The target was leukocyte-associated immunoglobulin-like receptor 1, isoform X3, from gibbons (Hylobatidae), and the binder was a 93-residue minibinder.

Target sequence: MSPHPTALLGLVLCLAQTINTREGALPRPSILAEPGTVIPLGSHVTFVCRGPAGVQTFRLETESRSKYSDTNNVSQASPSESEARFHVDSVSEDSAGRYFCLYLKSSRWSGHSDFLELQVKGTVPGTEASGFDAP

Starting binder, the first parent: GSDYVYFLEVTFQQRLAEDVPGAPELLARLLKEAARRLVERRQPGLPAEFLAMVKPDEKAGGRVYNVRVTVNSERPFSFSAEDLAAELLRALQ

Modelled complex:
Amino acid sequence: MSPHPTALLGLVLCLAQTINTREGALPRPSILAEPGTVIPLGSHVTFVCRGPAGVQTFRLETESRSKYSDTNNVSQASPSESEARFHVDSVSEDSAGRYFCLYLKSSRWSGHSDFLELQVKGTVPGTEASGFDAP
Amino acid sequence: GSDYVYFLEVTFQQRLAEDVPGAPELLARLLKEAARRLVERRQPGLPAEFLAMVKPDEKAGGRVYNVRVTVNSERPFSFSAEDLAAELLRALQ
């Protein structure tokens, strides 16, 4: 007969103290791309992440979770909205894919935005490519 | 999709009457199971994430642990963080 973990802890536990509770909700952020989601090879794109007021950090991340970039350069788009911009100076074939944002507020990470798919137009011969950057 | 991530969070200090090997891991597992059972009882099928962080209190003289239990869901809870706290305390009895 195996001892149950609850019974074992019942022999050694004292009363819990200083009990505090919190509850709430964090709205999901949004993501968009400027000038759009279909970008010519070698051209630029800016990802714009938006969330509620008081965001400390935004994160832009790829669907595969293979790359991400964080920024504390957060602006107040309105009294109720924060935003951050992630610039890609020269898109390459490797820039194509699905992206999402999330944010950190009050020491808690939000859920992620909807995915935004970036498509890159054109072919590579002789065209230079550039990596993904944060502002 | 959901427009929000909802959360319930309970923090407290827990003292043990004696040393228990692996107490942080054991407490975390016990408390997550209690939270999971509460969710299943009150909202069967709710997709939820259960987190427990248990760390020794640096300022207390041994066997005191600071505990944080969090339940996250893309859907609203039908019960409160106080209900969660009560369930966690019952599991520690």

Every structure and every effect on binding described here was computed, by modelling and a scoring of the interface, and none was measured in an experiment.

Trial 1 made the replacement Lys55Leu in the binder's second strand. The variant was superior by the score and became the new parent. Lys55 had made no lasting contact with the target, whereas Leu55 packed against the target's Ser66 and Tyr68. A plausible reason is that a nonpolar side chain suits the ring of Tyr68 better than a charged one. The gain came even though the binder's Glu9 lost its salt bridge to the target's Arg108.

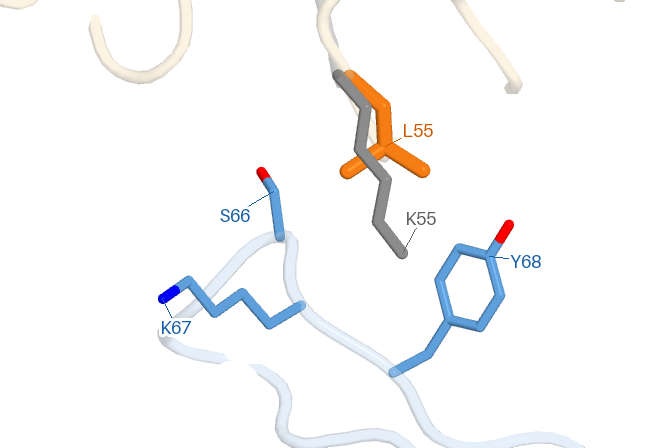
Close-up of Lys55Leu, with the old side chain in gray, the new one in orange and the target's Ser66, Lys67 and Tyr68 in blue; the old binder is laid onto the new pose. In every panel, a dashed line is a polar contact in that particular model; the text counts only contacts that most of the models share.

Trial 2 made the replacement Asn72Ile in the binder's third strand. This was a predicted loss, and the parent stayed. Asn72 had packed on the target's Gly111 and His112 and had hydrogen-bonded to His112, through both its backbone and its side chain. Ile72 held no steady contact, and the whole pose moved. Isoleucine's side chain cannot hydrogen-bond, which probably explains part of the loss.

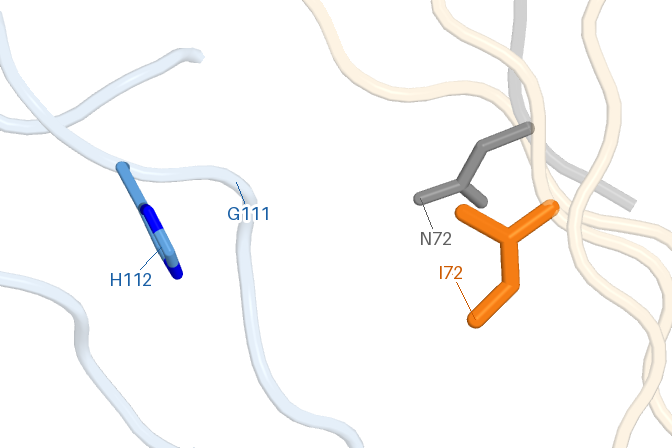
Close-up of Asn72Ile, with the target's Gly111 and His112.

Trial 3 made the replacement Met53Arg, in the binder's second strand. The variant was inferior by the score, so the parent was kept. Met53 had packed against the target's Glu61. An arginine there might have been expected to pair with that acid, yet Arg53 settled on nothing, and the shifted pose lost contacts near the binder's Arg15, Leu16 and Ala17. Opposite charge alone, it seems, was not enough to hold the side chain in place.

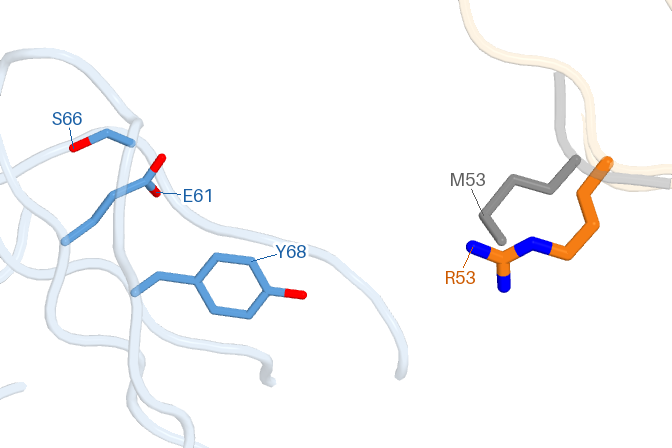
Close-up of Met53Arg, with the target's Glu61, Ser66 and Tyr68.

Trial 4 made three replacements together: Phe12Ile in the first strand, Leu31Tyr in the first helix and Glu82Asp in the second helix. Predicted affinity rose, and the triple variant became the parent. Phe12 had packed on the target's Ala16 and Ile19, while Ile12 made only light contact along Ala16 to Ile19. Tyr31 grazed Ala16, where Leu31 had touched nothing steadily, and Asp82 kept a slight contact with Thr21. Elsewhere, the binder's Phe7 gained packing on the target's Ser110. The new side chains' own contacts were thin, so they do not explain the gain, nor can it be assigned to any one of the three.

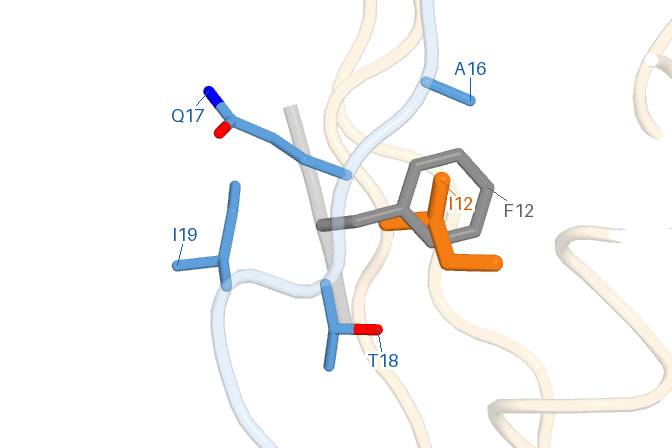
Close-up of Phe12Ile, with the target's Ala16, Gln17, Thr18 and Ile19.

Trial 5 made the replacements Asp3Trp, Glu9Gln and Ala81Asn. The variant was expected to be a far weaker binder, and the parent stayed. In the parent, Asp3 paired backbone to backbone with the target's Arg28, Glu9 formed a salt bridge with Arg22, and Ala81 lay against Glu23. The variant's modelled pose was too uncertain for its contacts to be read. Glutamine carries no charge to offer Arg22, which may have contributed, but the three changes cannot be separated.

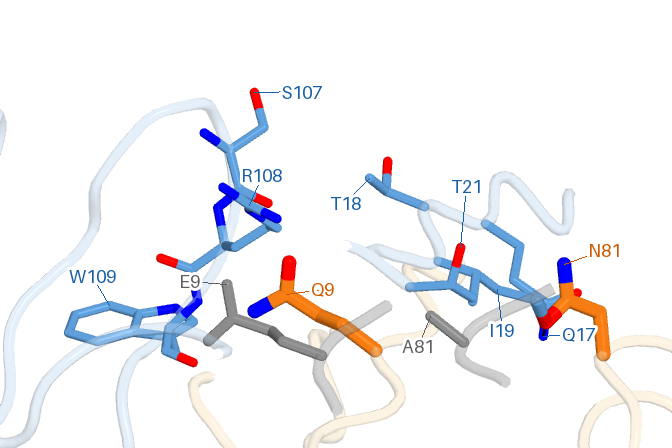
Close-up of Glu9Gln and Ala81Asn, with the target's Gln17, Thr18, Ile19, Thr21, Ser107, Arg108 and Trp109.

Trial 6 made the replacement Tyr6Leu in the binder's first strand. By the score it was far inferior, and the parent was retained. Both the old tyrosine and the new leucine packed on the target's Ala25, so the local contact does not account for the drop. Further away, the binder's Phe7 let go of the target's Ser110 and Gly111, and the binder's Glu49 lost its salt bridge to Arg28. Position 6 may need an aromatic ring, though the contacts do not prove it.

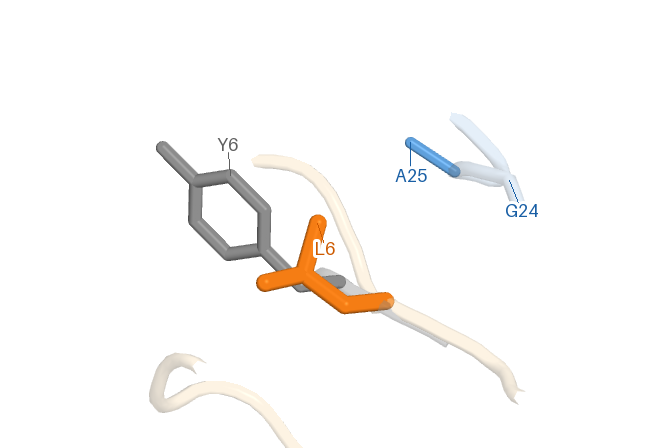
Close-up of Tyr6Leu, with the target's Gly24 and Ala25.

Trial 7 made the replacement Tyr4Glu, in the loop leading into the first strand. It brought a large predicted loss, leaving the parent in place. Tyr4 had rested on the target's Leu26 and Pro27; Glu4 packed on Ala25 instead. Phe7 of the binder also lost Ser110, while some hydrogen bonds were gained elsewhere. Trading an aromatic ring for a charge beside nonpolar residues could be costly, but the mixed contacts leave the size of the drop unexplained.

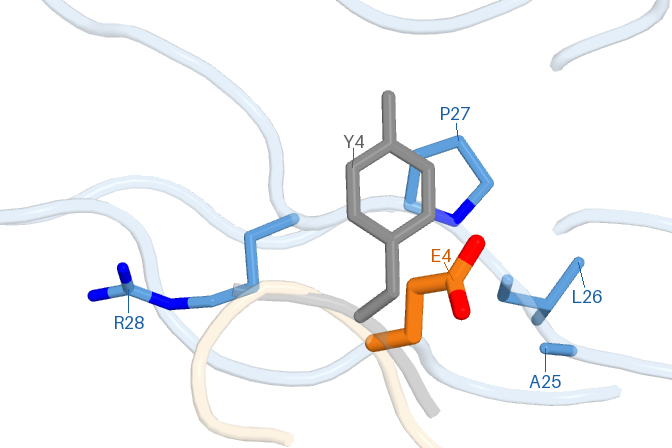
Close-up of Tyr4Glu, with the target's Ala25, Leu26, Pro27 and Arg28.

Trial 8 made the replacements Tyr6Ile and Gln13Thr, both in the binder's first strand. Predicted affinity fell steeply, and the parent did not change. Tyr6 had packed on the target's Ala25, while Gln13 had hydrogen-bonded to Gln17 and packed on Ile19. The model gave no dependable placement for the variant. This was the second aliphatic residue at position 6 to appear in a much poorer variant, which fits a need for the ring, although the shorter Thr13 may share the blame.

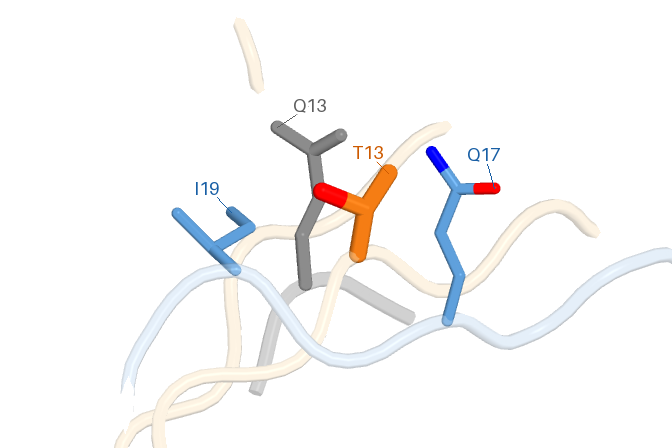
Close-up of Gln13Thr, with the target's Gln17 and Ile19.

Trial 9 made the replacements Val5Ile and Arg15Leu, near the two ends of the first strand. The pair was far inferior by the score, so the parent carried on. Val5 had paired through its backbone with the target's Leu26 and packed on Arg28 and Gly111; the binder's Arg15 had paired with and packed on the target's Leu15. No trustworthy pose came out for the variant. Isoleucine is slightly bulkier than valine and leucine lacks arginine's charge, but nothing here shows which change mattered.

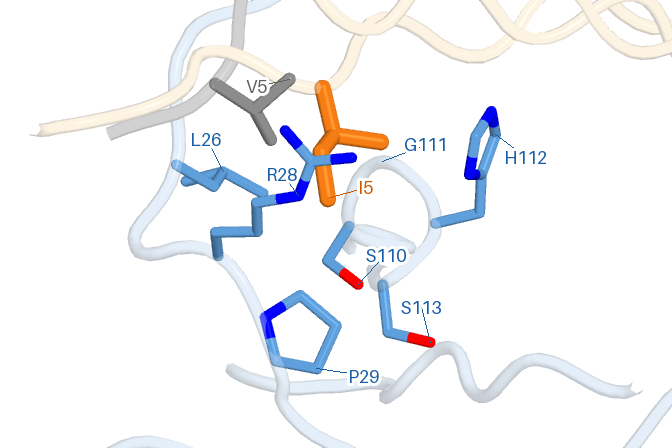
Close-up of Val5Ile, with the target's Leu26, Arg28, Pro29, Ser110, Gly111, His112 and Ser113; the variant is laid onto the earlier design's pose.

Trial 10 made the replacements Glu9Asp and Asn66Asp, in the first and third strands. The variant was expected to be a much weaker binder, and the parent stood. Asp9 kept its backbone pairing and packing with the target's Arg22, but its salt bridge moved from Arg22 to Arg108. Residue 66 grazed Ile19 before and after. The binder's Leu51 also lost its packing on Glu63. Aspartate's shorter side chain may hold Arg22 less well, though the second replacement clouds that reading.

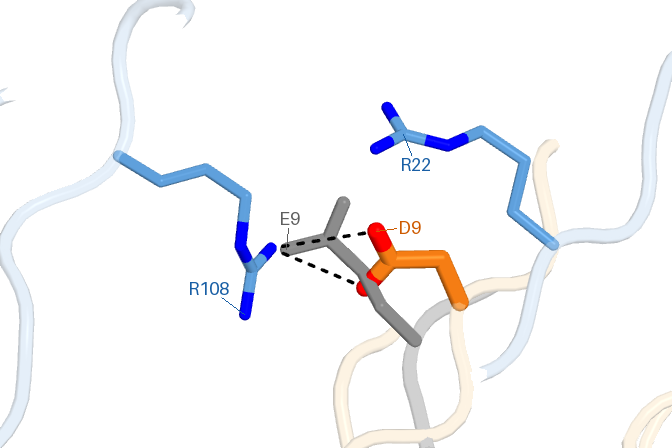
Close-up of Glu9Asp, with the target's Arg22 and Arg108.

Trial 11 made the replacements Leu16Arg, Leu51Gly and Ala85Gln. A large predicted loss followed, and the parent was unchanged. Leu16 had packed on the target's Val12, Leu51 on Glu63, Phe100 and Phe115, and Ala85 had lightly touched Thr18 and Thr21. The variant's pose could not be modelled with confidence. Glycine has no side chain to fill the space beside two phenylalanines, a likely contributor, but the trial did not isolate it.

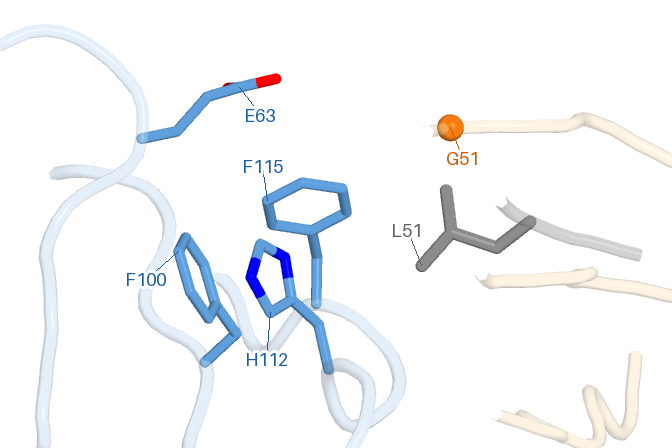
Close-up of Leu51Gly, with the target's Glu63, Phe100, His112 and Phe115.

Trial 12 made the replacement Val5Met at the start of the first strand. It was inferior by the score, and the parent remained. Met5 kept the backbone pairing with the target's Leu26 and the packing on Arg28, but lost Gly111. Hydrogen bonds further along the strand were rearranged. Perhaps the longer, more flexible methionine fits this spot less neatly than the compact valine.

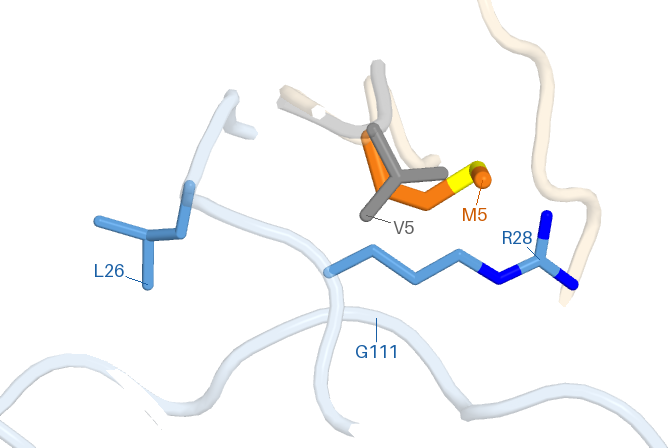
Close-up of Val5Met, with the target's Leu26, Arg28 and Gly111.

Trial 13 made the replacements Tyr4Glu and Asn72Gln. Together they gave a predicted gain and became the new parent. This time Glu4 packed on the target's Leu26 and Pro27, just as Tyr4 had. Gln72 packed on Gly111 and His112 and kept a side-chain hydrogen bond to the backbone of His112. Glutamine retains asparagine's polar amide on a longer side chain, which may help it here. Tyr4Glu had looked poor alone, so its effect seems to depend on its surroundings, and the credit cannot be divided.

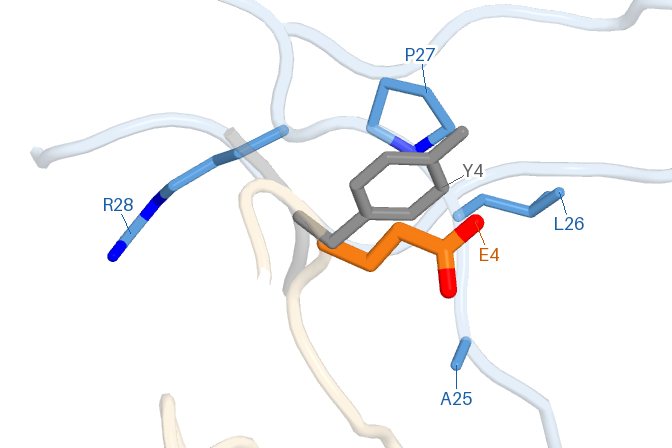
Close-up of Tyr4Glu, with the target's Ala25, Leu26, Pro27 and Arg28.

Trial 14 made the replacement Met53Lys in the second strand. Predicted affinity dropped sharply, and the parent was kept. Met53 now packed on the target's Glu61, Glu63 and Phe100. With lysine, no reliable pose emerged. As with Met53Arg, a positive charge near the acids did not make up for losing methionine, probably because the site also needs a nonpolar side chain.

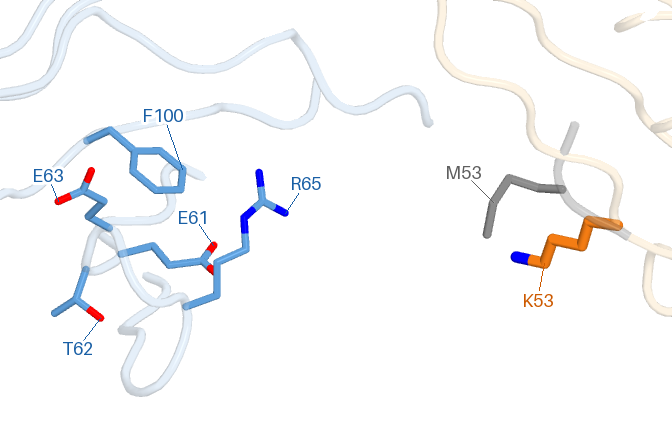
Close-up of Met53Lys, with the target's Glu61, Thr62, Glu63, Arg65 and Phe100.

Trial 15 made the replacement Glu18Ala, in the loop after the first strand. By the score it was level with the parent, which was retained. Both side chains made only a glancing contact with the target's Val12, so little was at stake locally. The model did lose a salt bridge between the binder's Lys32 and the target's Glu63, without a visible penalty.

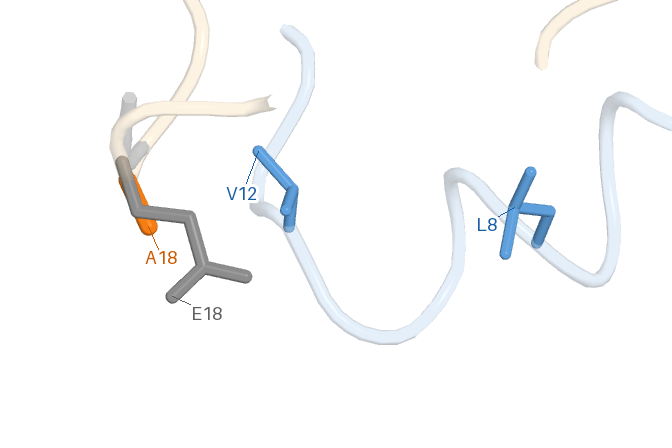
Close-up of Glu18Ala, with the target's Leu8 and Val12.

Trial 16 made the replacements Val5Arg, Glu18Asp and Leu89Phe. The variant was expected to bind far more weakly, and the parent held. Arg5 kept its backbone pairing with the target's Leu26 but put a positive charge close to Arg28. Asp18 still grazed Val12, and Phe89 packed on Ala16 where Leu89 had packed on Ile19. Repulsion between the two arginines is a likely contributor, though the other changes came with it.

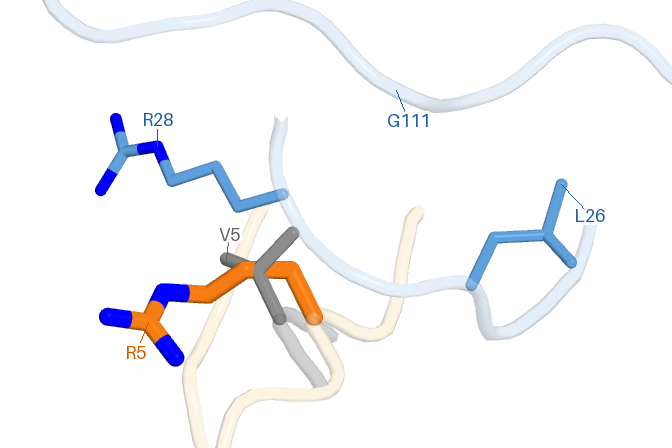
Close-up of Val5Arg, with the target's Leu26, Arg28 and Gly111.

Trial 17 made the replacement Gly1Ser at the binder's first residue. Its score matched the parent's, and the parent stayed. Neither residue touched the target steadily, which fits the absence of any real change.

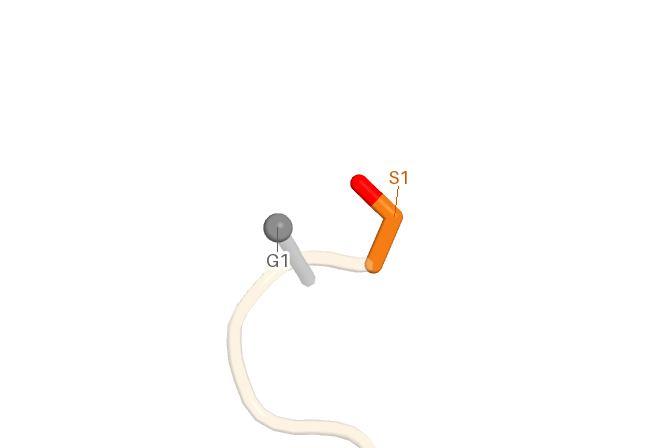
Close-up of Gly1Ser, with the old binder laid onto the new pose; no target residue is close enough to be drawn.

The best design was therefore the parent set in trial 13, carrying Tyr4Glu, Phe12Ile, Leu31Tyr, Lys55Leu, Asn72Gln and Glu82Asp. It was far superior to the starting binder by the score.

Final binder: GSDEVYFLEVTIQQRLAEDVPGAPELLARLYKEAARRLVERRQPGLPAEFLAMVLPDEKAGGRVYNVRVTVQSERPFSFSADDLAAELLRALQ

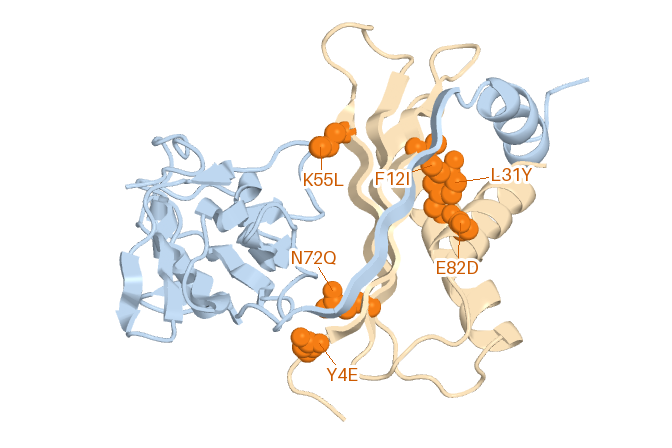
The whole final complex, with the target in pale blue, the binder in pale orange and the side chains that differ from the start as orange spheres.

What did the predictions favor against this target? First, a binder strand running beside the target's residues 17 to 26, joined to it through backbone hydrogen bonds. Along that strand, they favored a compact valine at position 5, with methionine poorer and a positive charge near the target's Arg28 best avoided. They favored tyrosine at position 6 over leucine, and probably over isoleucine. At position 9, glutamate paired with Arg22; both variants without it did much worse, though always alongside other changes. Phe7 touched a long stretch of the target but was never replaced, so its importance is only suggested.

Second, the predictions favored nonpolar side chains on the second strand: leucine at 51 by Phe100 and Phe115, methionine at 53, and leucine at 55 by Tyr68. Position 53 tolerated neither arginine nor lysine, despite the acids nearby. The evidence for Leu51 is weaker, since its loss was tested only in company.

Third, position 72 called for a polar side chain able to hydrogen-bond to His112; isoleucine was poorer, and glutamine appeared in the best design. Position 4 remains open, because glutamate did badly alone and well beside Gln72. Positions 1 and 18 offered little to gain, at least from serine and alanine.